Interviewer: A leucine near the end of a target helix lies against this nanobody's CDR2. The target is an HNH endonuclease from Bacillales, possibly just one domain of it.

Target: MSNLTKETFTKCINLLKQVAKQNELSELVISSKDVHKLVGGYPGKDHRMPVCCDAMYDAMSDKDEILEKPPKDKGASLKIKYYL

Starting nanobody: QVQLVESGGGLVQPGGSLRLSCAASGFTIEVFTLYWVRQAPGKGPEWLSHMGMDESLSKYTDSVKGRFTISRDNAKNTLYLQMNSLKPDDTAVYYCVAKGFIRGPRDYWGQGTQVTVSS

Here is the predicted structure of the unmutated complex.
């Protein structure tokens, strides 16, 4: 069974933020394609890119920035800058 | 600094098994997409397998599927390749590669370990 849930993508994003902070970085810039590749199952016929994007949007604070927005909001080109 | 060091290579007879290790330092391997790559004499690099955070979604090239298994131990910060049913065509230098995204896209390569499958 696929572990490609919103919770799984959220855990990935939170870990990336945590490790970036631990390395004294002030920001994390990452695409939905890269988040999904890091979790697994992308590319592939059973990918859950919209769920990945939902997790990325939900992880934003007011100061974070969408650097690239895919045509239907939830594609592989979504790129977000998270301020840490 | 990020460093990857492979070990476990050697000489083995056809049909034998080897387990390669890739010890990482500098970053936790949890935030990398992890790869095994081999290069046989006179051939270009062959990307054998990769793994993200979910080990059950690991991928393999057809030439090794069913014979090789990628795995990791996050506590030891180590990636593994279990190689079974080895063939002479598996003779190559084997590299681990880690692709990270925290400082932008970056690839880190180990030094390689030699695997020789011969009678």
């Amino acid at each position: 069974m696929s572990n490609l849930t919103k919770e799984t993508f959220t855990k990935c994003i939170n870990l990336l933020k945590q490790v970036a902070k631990q390395n004294e970085l002030s920001e994390l810039v990452i695409s939905s394609k890269d988040v999904h590749k890091l979790v697994g199952g992308y590319p592939g016929k059973d990918h859950r890119m919209p769920v990945c994007c939902d997790a990325m949007y939900d992880a934003m604070s007011d100061k974070d920035e969408i650097l690239e927005k895919p045509p239907k909001d939830k594609g592989a080109s979504l790129k977000i800058k998270y301020y840490l | 600094q990020v460093q990857l060091v492979e070990s476990g290579g050697g000489l083995v007879q056809p049909g034998g098994s080897l387990r390669l290790s890739c010890a990482a330092s500098g970053f936790t391997i949890e935030v990398f997409t992890l790869y095994w790559v081999r290069q046989a004499p006179g051939k270009g690099p062959e990307w054998l397998s990769h793994m993200g955070m979910d080990e059950s979604l690991s991928k393999y090239t057809d030439s090794v599927k069913g014979r090789f298994t990628i795995s990791r131990d996050n506590a030891k910060n180590t990636l593994y390749l279990q190689m079974n049913s080895l063939k002479p065509d598996d003779t190559a230098v084997y590299y681990c590669v880690a692709k990270g995204f925290i400082r932008g896209p970056r690839d880190y390569w180990g030094q390689g370990t030699q695997v020789t499958v011969s009678s």

How do they meet?

Designer: Numbering each chain sequentially, that leucine is the target's L38, which the binder's M53 touches. CDR1 lies along the target helix bearing L15 and V19, and CDR3 reaches target L25 and D34. All structures and outcomes here are model predictions, plausible but unverified by measurement.

Interviewer: Is binding gained or reduced with F101D, in the binder's CDR3?

Designer: Sharply reduced, the model predicts. The phenylalanine rests against the target's D34, while the aspartate variant cannot be placed reliably. Losing the ring and putting acid beside acid probably both hurt.

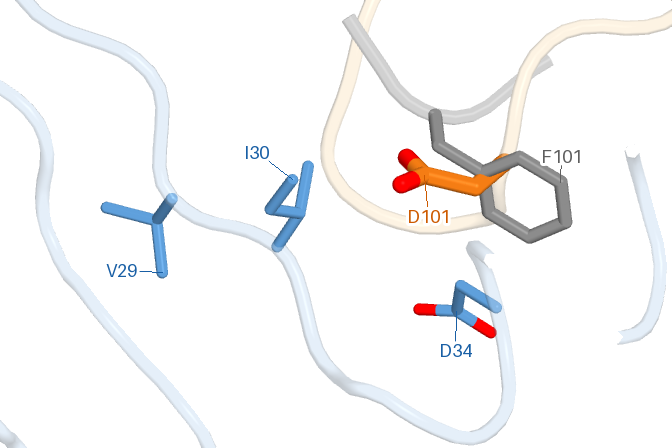
F101D near target V29, I30 and D34, with the old side chain gray, the new one orange and target residues blue. Throughout, dashed lines are the polar contacts of just the one model drawn; the discussion ignores those that don't recur across predictions.

Interviewer: Which way does G52W, in CDR2, move binding?

Designer: Downward, as modelled. The glycine only grazes the target. Tryptophan reaches target V39 and G40 and hydrogen-bonds to K37's backbone, but the binder's M53 loses side-chain contact with target L38 and its backbone bond to V39. The bulk seems to disturb the loop.

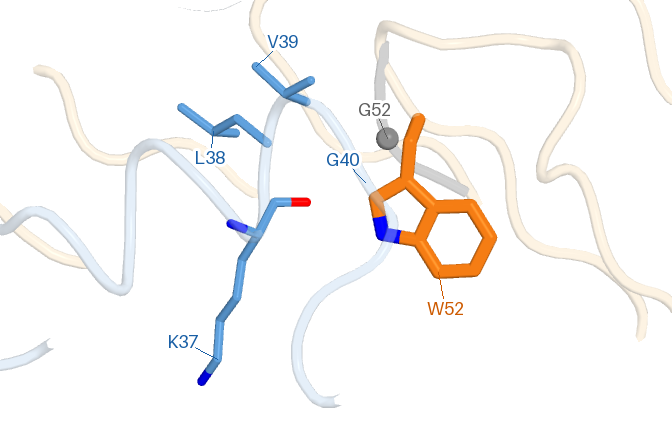
G52W beside target K37, L38, V39 and G40.

Interviewer: Would you expect T28D, in CDR1, to loosen the hold?

Designer: No, the predicted hold is about the same. Threonine skims target V19, and aspartate skims V19 and Q22. Such a peripheral position can apparently accept a charge.

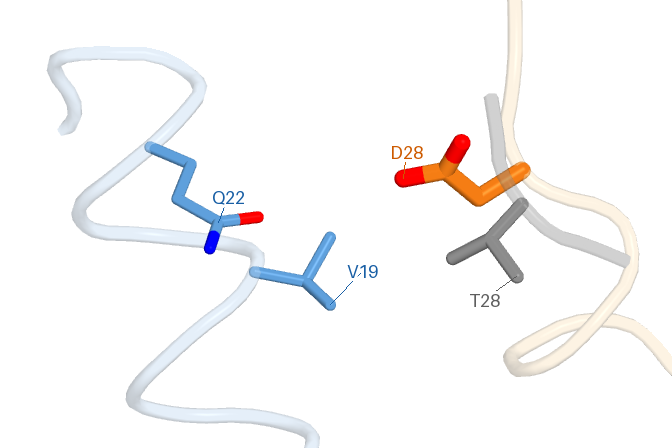
T28D beside target V19 and Q22.

Interviewer: Does I102Y, in CDR3, gain or lose binding?

Designer: It loses a great deal in the prediction. Isoleucine nestles against target L16, V19 and A20. Tyrosine keeps only V19, and the binder's R103 comes off target L25. The ring is probably too large for this hydrophobic patch.

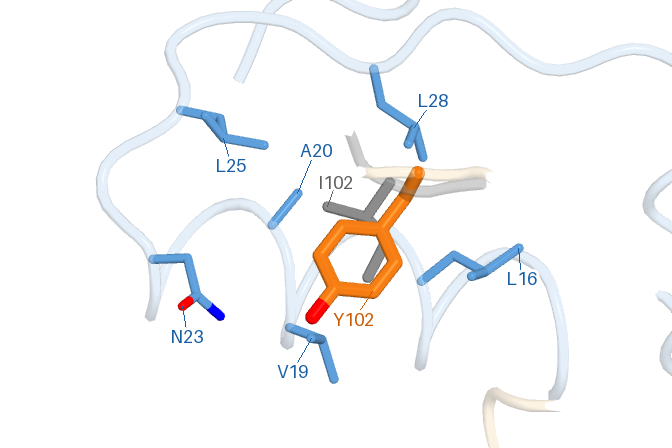
I102Y among target L16, V19, A20, N23, L25 and L28.

Interviewer: What direction does binding take with V31R, in CDR1?

Designer: Steeply downward, by computation. Valine sits against target L15, L16 and V19, whereas arginine leaves no dependable binding arrangement. A long, charged side chain presumably fits badly against that oily surface.

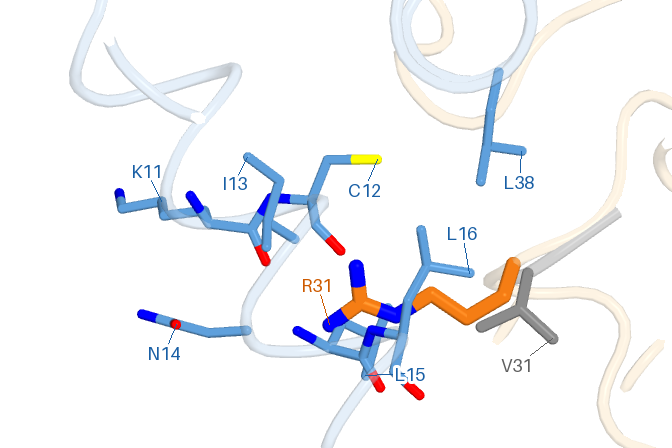
V31R laid onto the earlier design's pose, near target C12, L15, L16 and L38.

Interviewer: Would K99R, in CDR3, weaken the grip?

Designer: No, the modelled grip hardly changes. Lysine makes no lasting contact. Arginine brings its positive charge near the target's K37, at no evident net cost.

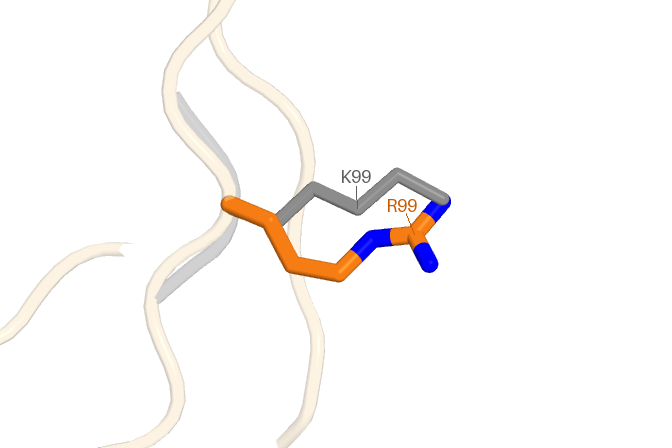
K99R, with no target residue close enough to be drawn.

Interviewer: Is binding gained or reduced with F27L, in CDR1?

Designer: Gained, the model says, so this design becomes the current lead. Oddly, phenylalanine touches target V19 and N23, while leucine has no consistent partner. CDR2 loses some contacts, but in CDR3, F101 picks up target L16 and L38, and I102 picks up L28. CDR3 may settle better, though T28D brings those same gains without improvement, so contacts don't fully explain this.

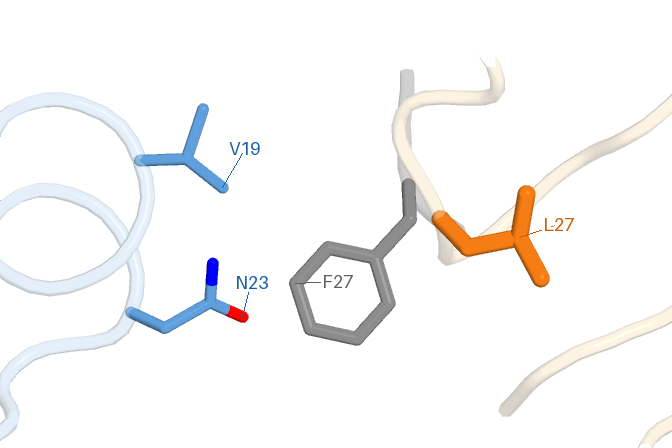
F27L beside target V19 and N23.

Interviewer: With F27L carried forward, which way does T33I in CDR1 take binding?

Designer: Upward in the prediction, and it joins the current lead. Threonine only brushes target K37 and L38, while isoleucine presses against both. Its larger, nonpolar side chain probably suits the leucine and the lysine's hydrocarbon stem.

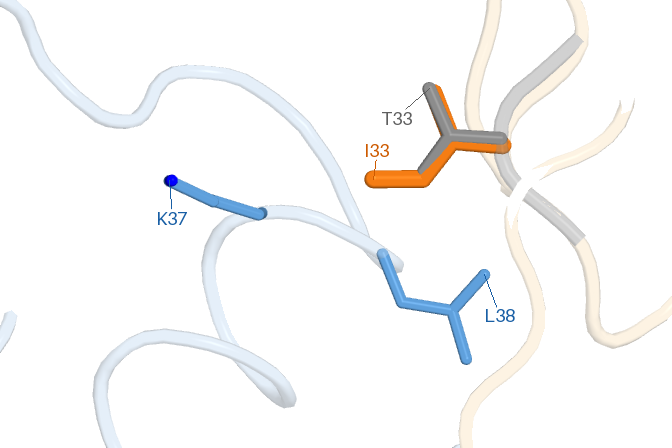
T33I beside target K37 and L38.

Interviewer: Would you expect I102L to loosen that lead's hold?

Designer: No, the computed hold is much the same. Isoleucine now touches target A20, N23, L25 and L28, and leucine retains only A20. Given the tyrosine result, size and aliphatic character may matter more than each contact.

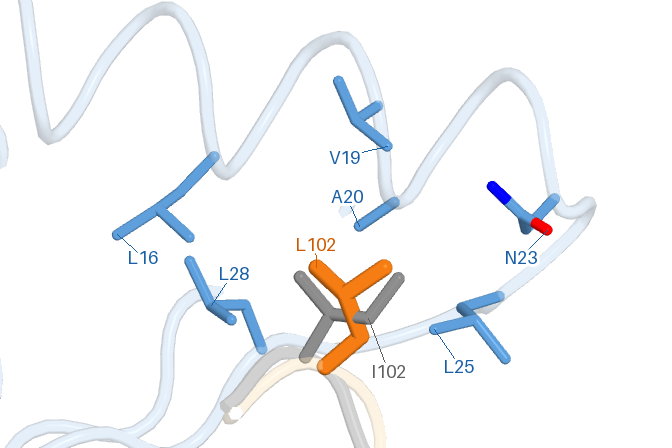
I102L among target L16, V19, A20, N23, L25 and L28.

Interviewer: Does L57K, in CDR2, add or subtract binding?

Designer: Neither, to judge by the model. Leucine lies against target L4 and G40, and lysine keeps both and adds G41. Its stem can plausibly stand in for leucine while its charge stays in water.

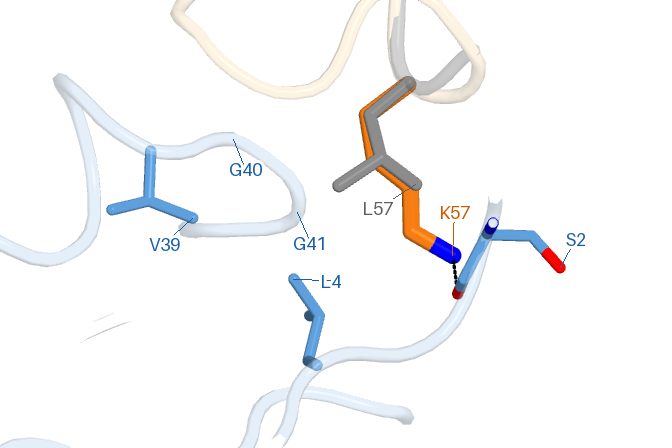
L57K near target S2, L4, V39, G40 and G41.

Interviewer: Which direction for V31S?

Designer: No real shift is predicted. Serine keeps target L15 but gives up L16 and V19, while the binder's D54 gains a hydrogen bond to target N3. Taken with arginine, this suggests that staying compact matters more here than being hydrophobic.

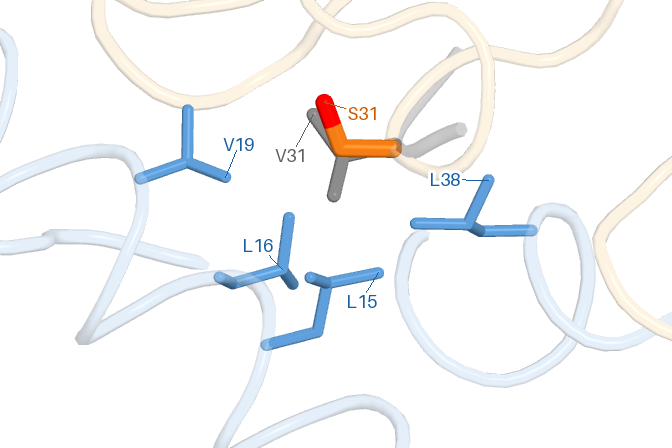
V31S near target L15, L16, V19 and L38.

Interviewer: Would F101Y slacken the hold?

Designer: No, it is expected to stay about level. In the current lead, phenylalanine spans target I30, D34 and L38. Tyrosine keeps I30 and D34, so the ring appears to serve even with a hydroxyl attached.

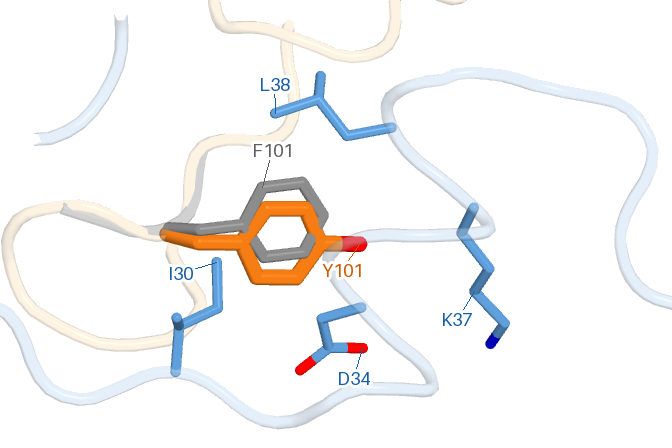
F101Y near target I30, D34, K37 and L38.

Interviewer: Is binding gained or reduced with F101L?

Designer: Reduced, as computed. Leucine keeps target D34 and L38 but misses I30, and the binder's T28 and V31 lose contacts along the other helix. A smaller hydrophobic group seems an incomplete substitute for the ring.

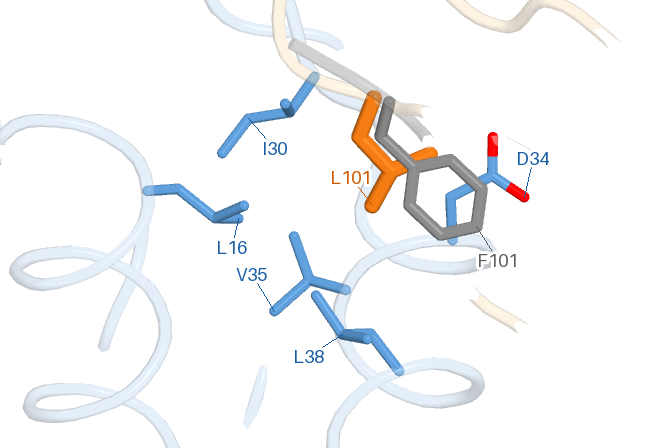
F101L near target L16, I30, D34, V35 and L38.

Interviewer: Where does I33A send binding?

Designer: Far downward, the model predicts. Alanine scarcely reaches target K37 and L38, where isoleucine fits closely, and the binder's I102 loses target L25. The short side chain probably leaves a gap.

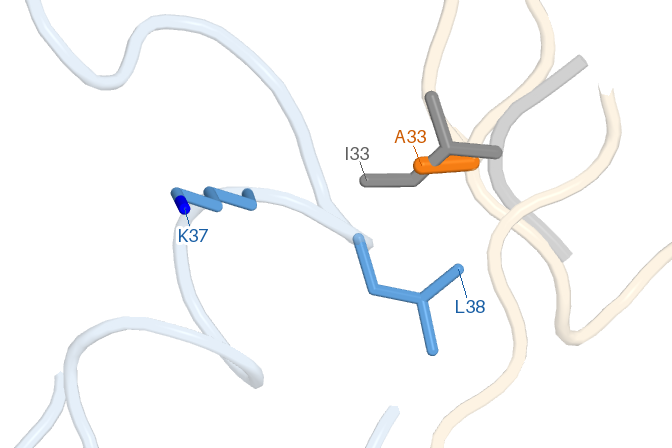
I33A beside target K37 and L38.

Interviewer: Would you expect I33W to loosen the hold?

Designer: Yes, the modelled hold loosens greatly. Tryptophan keeps target K37 but loses L38, and the binder's positive K99 ends up near K37. With threonine, alanine and tryptophan all trailing isoleucine, this spot seems to need a medium-sized hydrophobic group.

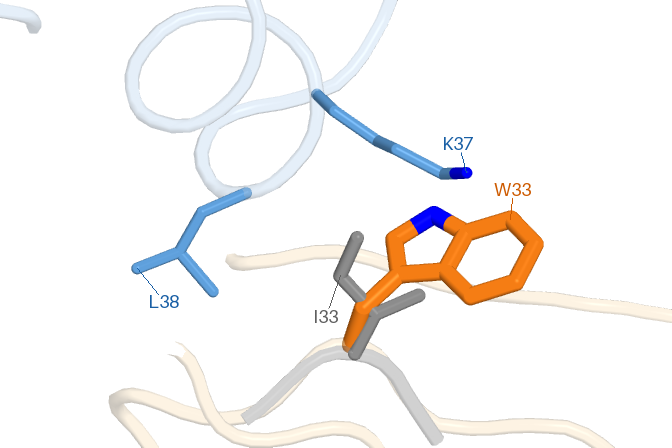
I33W beside target K37 and L38.

Interviewer: Does F32M, in CDR1, gain or lose binding?

Designer: It gains in the prediction, and enters the current lead alongside F27L and T33I. Both side chains only graze target L38. The binder's D54 gains a hydrogen bond to target N3, but that also happens with V31S, so the contacts leave the benefit unexplained.

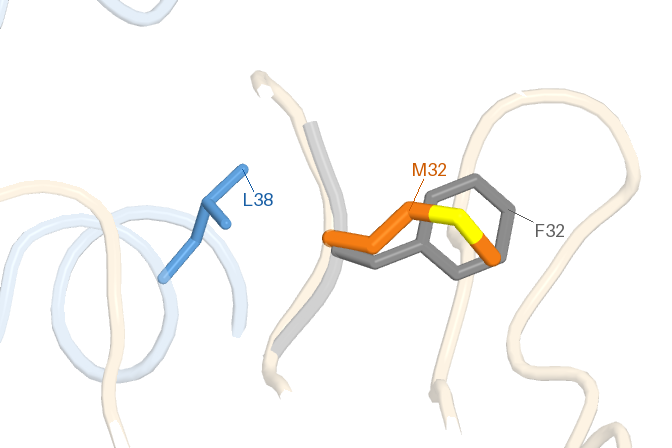
F32M beside target L38.

Interviewer: Which way does binding go with F101E?

Designer: Sharply downward, as modelled. Phenylalanine's contacts with target I30, D34 and L38 vanish, and glutamate finds no stable replacement. As with aspartate, a negative charge likely suits neither the acidic D34 nor its nonpolar neighbours.

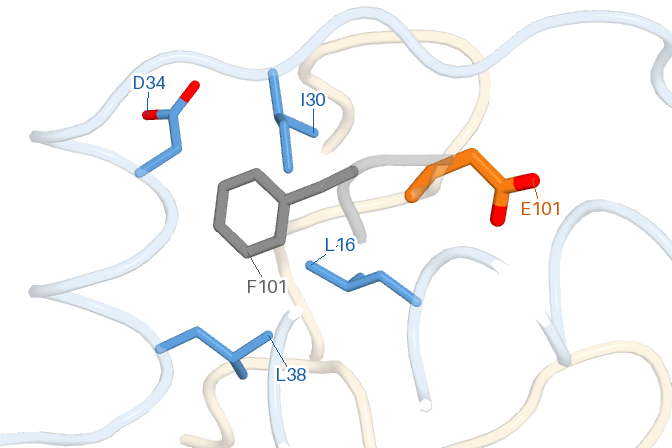
F101E near target L16, I30, D34 and L38.

Interviewer: Would F101I weaken the grip?

Designer: Yes, the predicted grip weakens, though less than with the acids. Isoleucine keeps target I30 and D34 and trades L38 for L16. Since leucine also falls short while tyrosine holds level, a broad aromatic face seems to fit best.

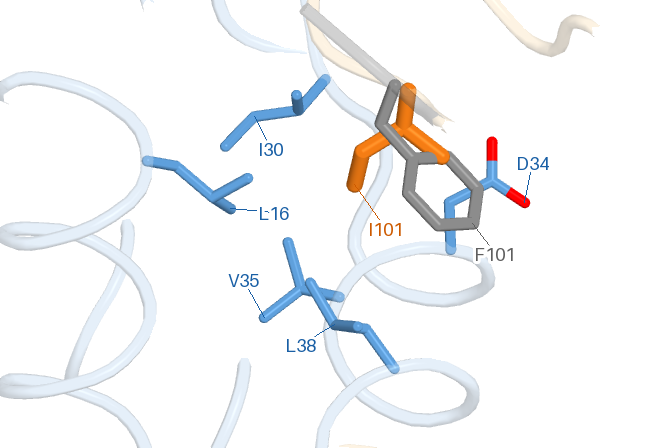
F101I near target L16, I30, D34, V35 and L38.

Interviewer: Which design comes out best overall?

Designer: The one combining F27L, F32M and T33I, all in CDR1. It is predicted to bind far better than the starting nanobody, and its interface is modelled with confidence.

Final nanobody: QVQLVESGGGLVQPGGSLRLSCAASGLTIEVMILYWVRQAPGKGPEWLSHMGMDESLSKYTDSVKGRFTISRDNAKNTLYLQMNSLKPDDTAVYYCVAKGFIRGPRDYWGQGTQVTVSS

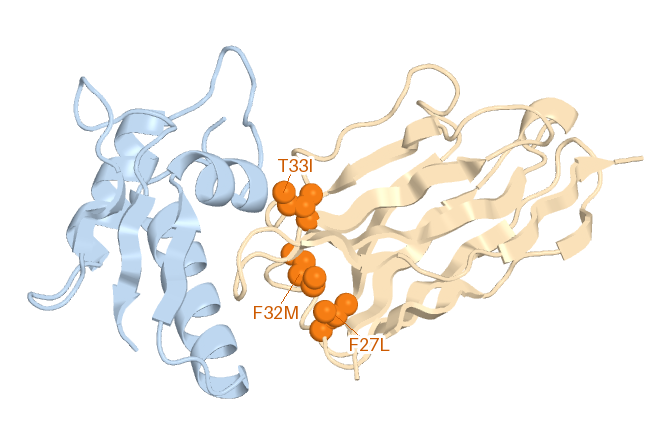
The whole final complex, with the target pale blue, the binder pale orange and the side chains that differ from the start as orange spheres.

Interviewer: What does this target want from a binder?

Designer: The predictions favor well-sized, mostly nonpolar side chains around the target's L38 and the helix bearing V19. On the binder, that means isoleucine at 33 against target K37 and L38, an aromatic ring at 101 across target I30, D34 and L38, and isoleucine or leucine at 102 by target A20. Position 31 does well with a compact residue. Leucine at 27 and methionine at 32 are preferred to phenylalanine, for reasons that remain unclear.

In CDR2, the binder's M53 and D54 form backbone hydrogen bonds with target L38 and V39, although no swap tests those two positions. Binder positions 28 and 57 tolerate aspartate and lysine respectively. The predictions argue against acids or aliphatic replacements at 101, arginine at 31, alanine at 33, and large rings at 33, 52 or 102.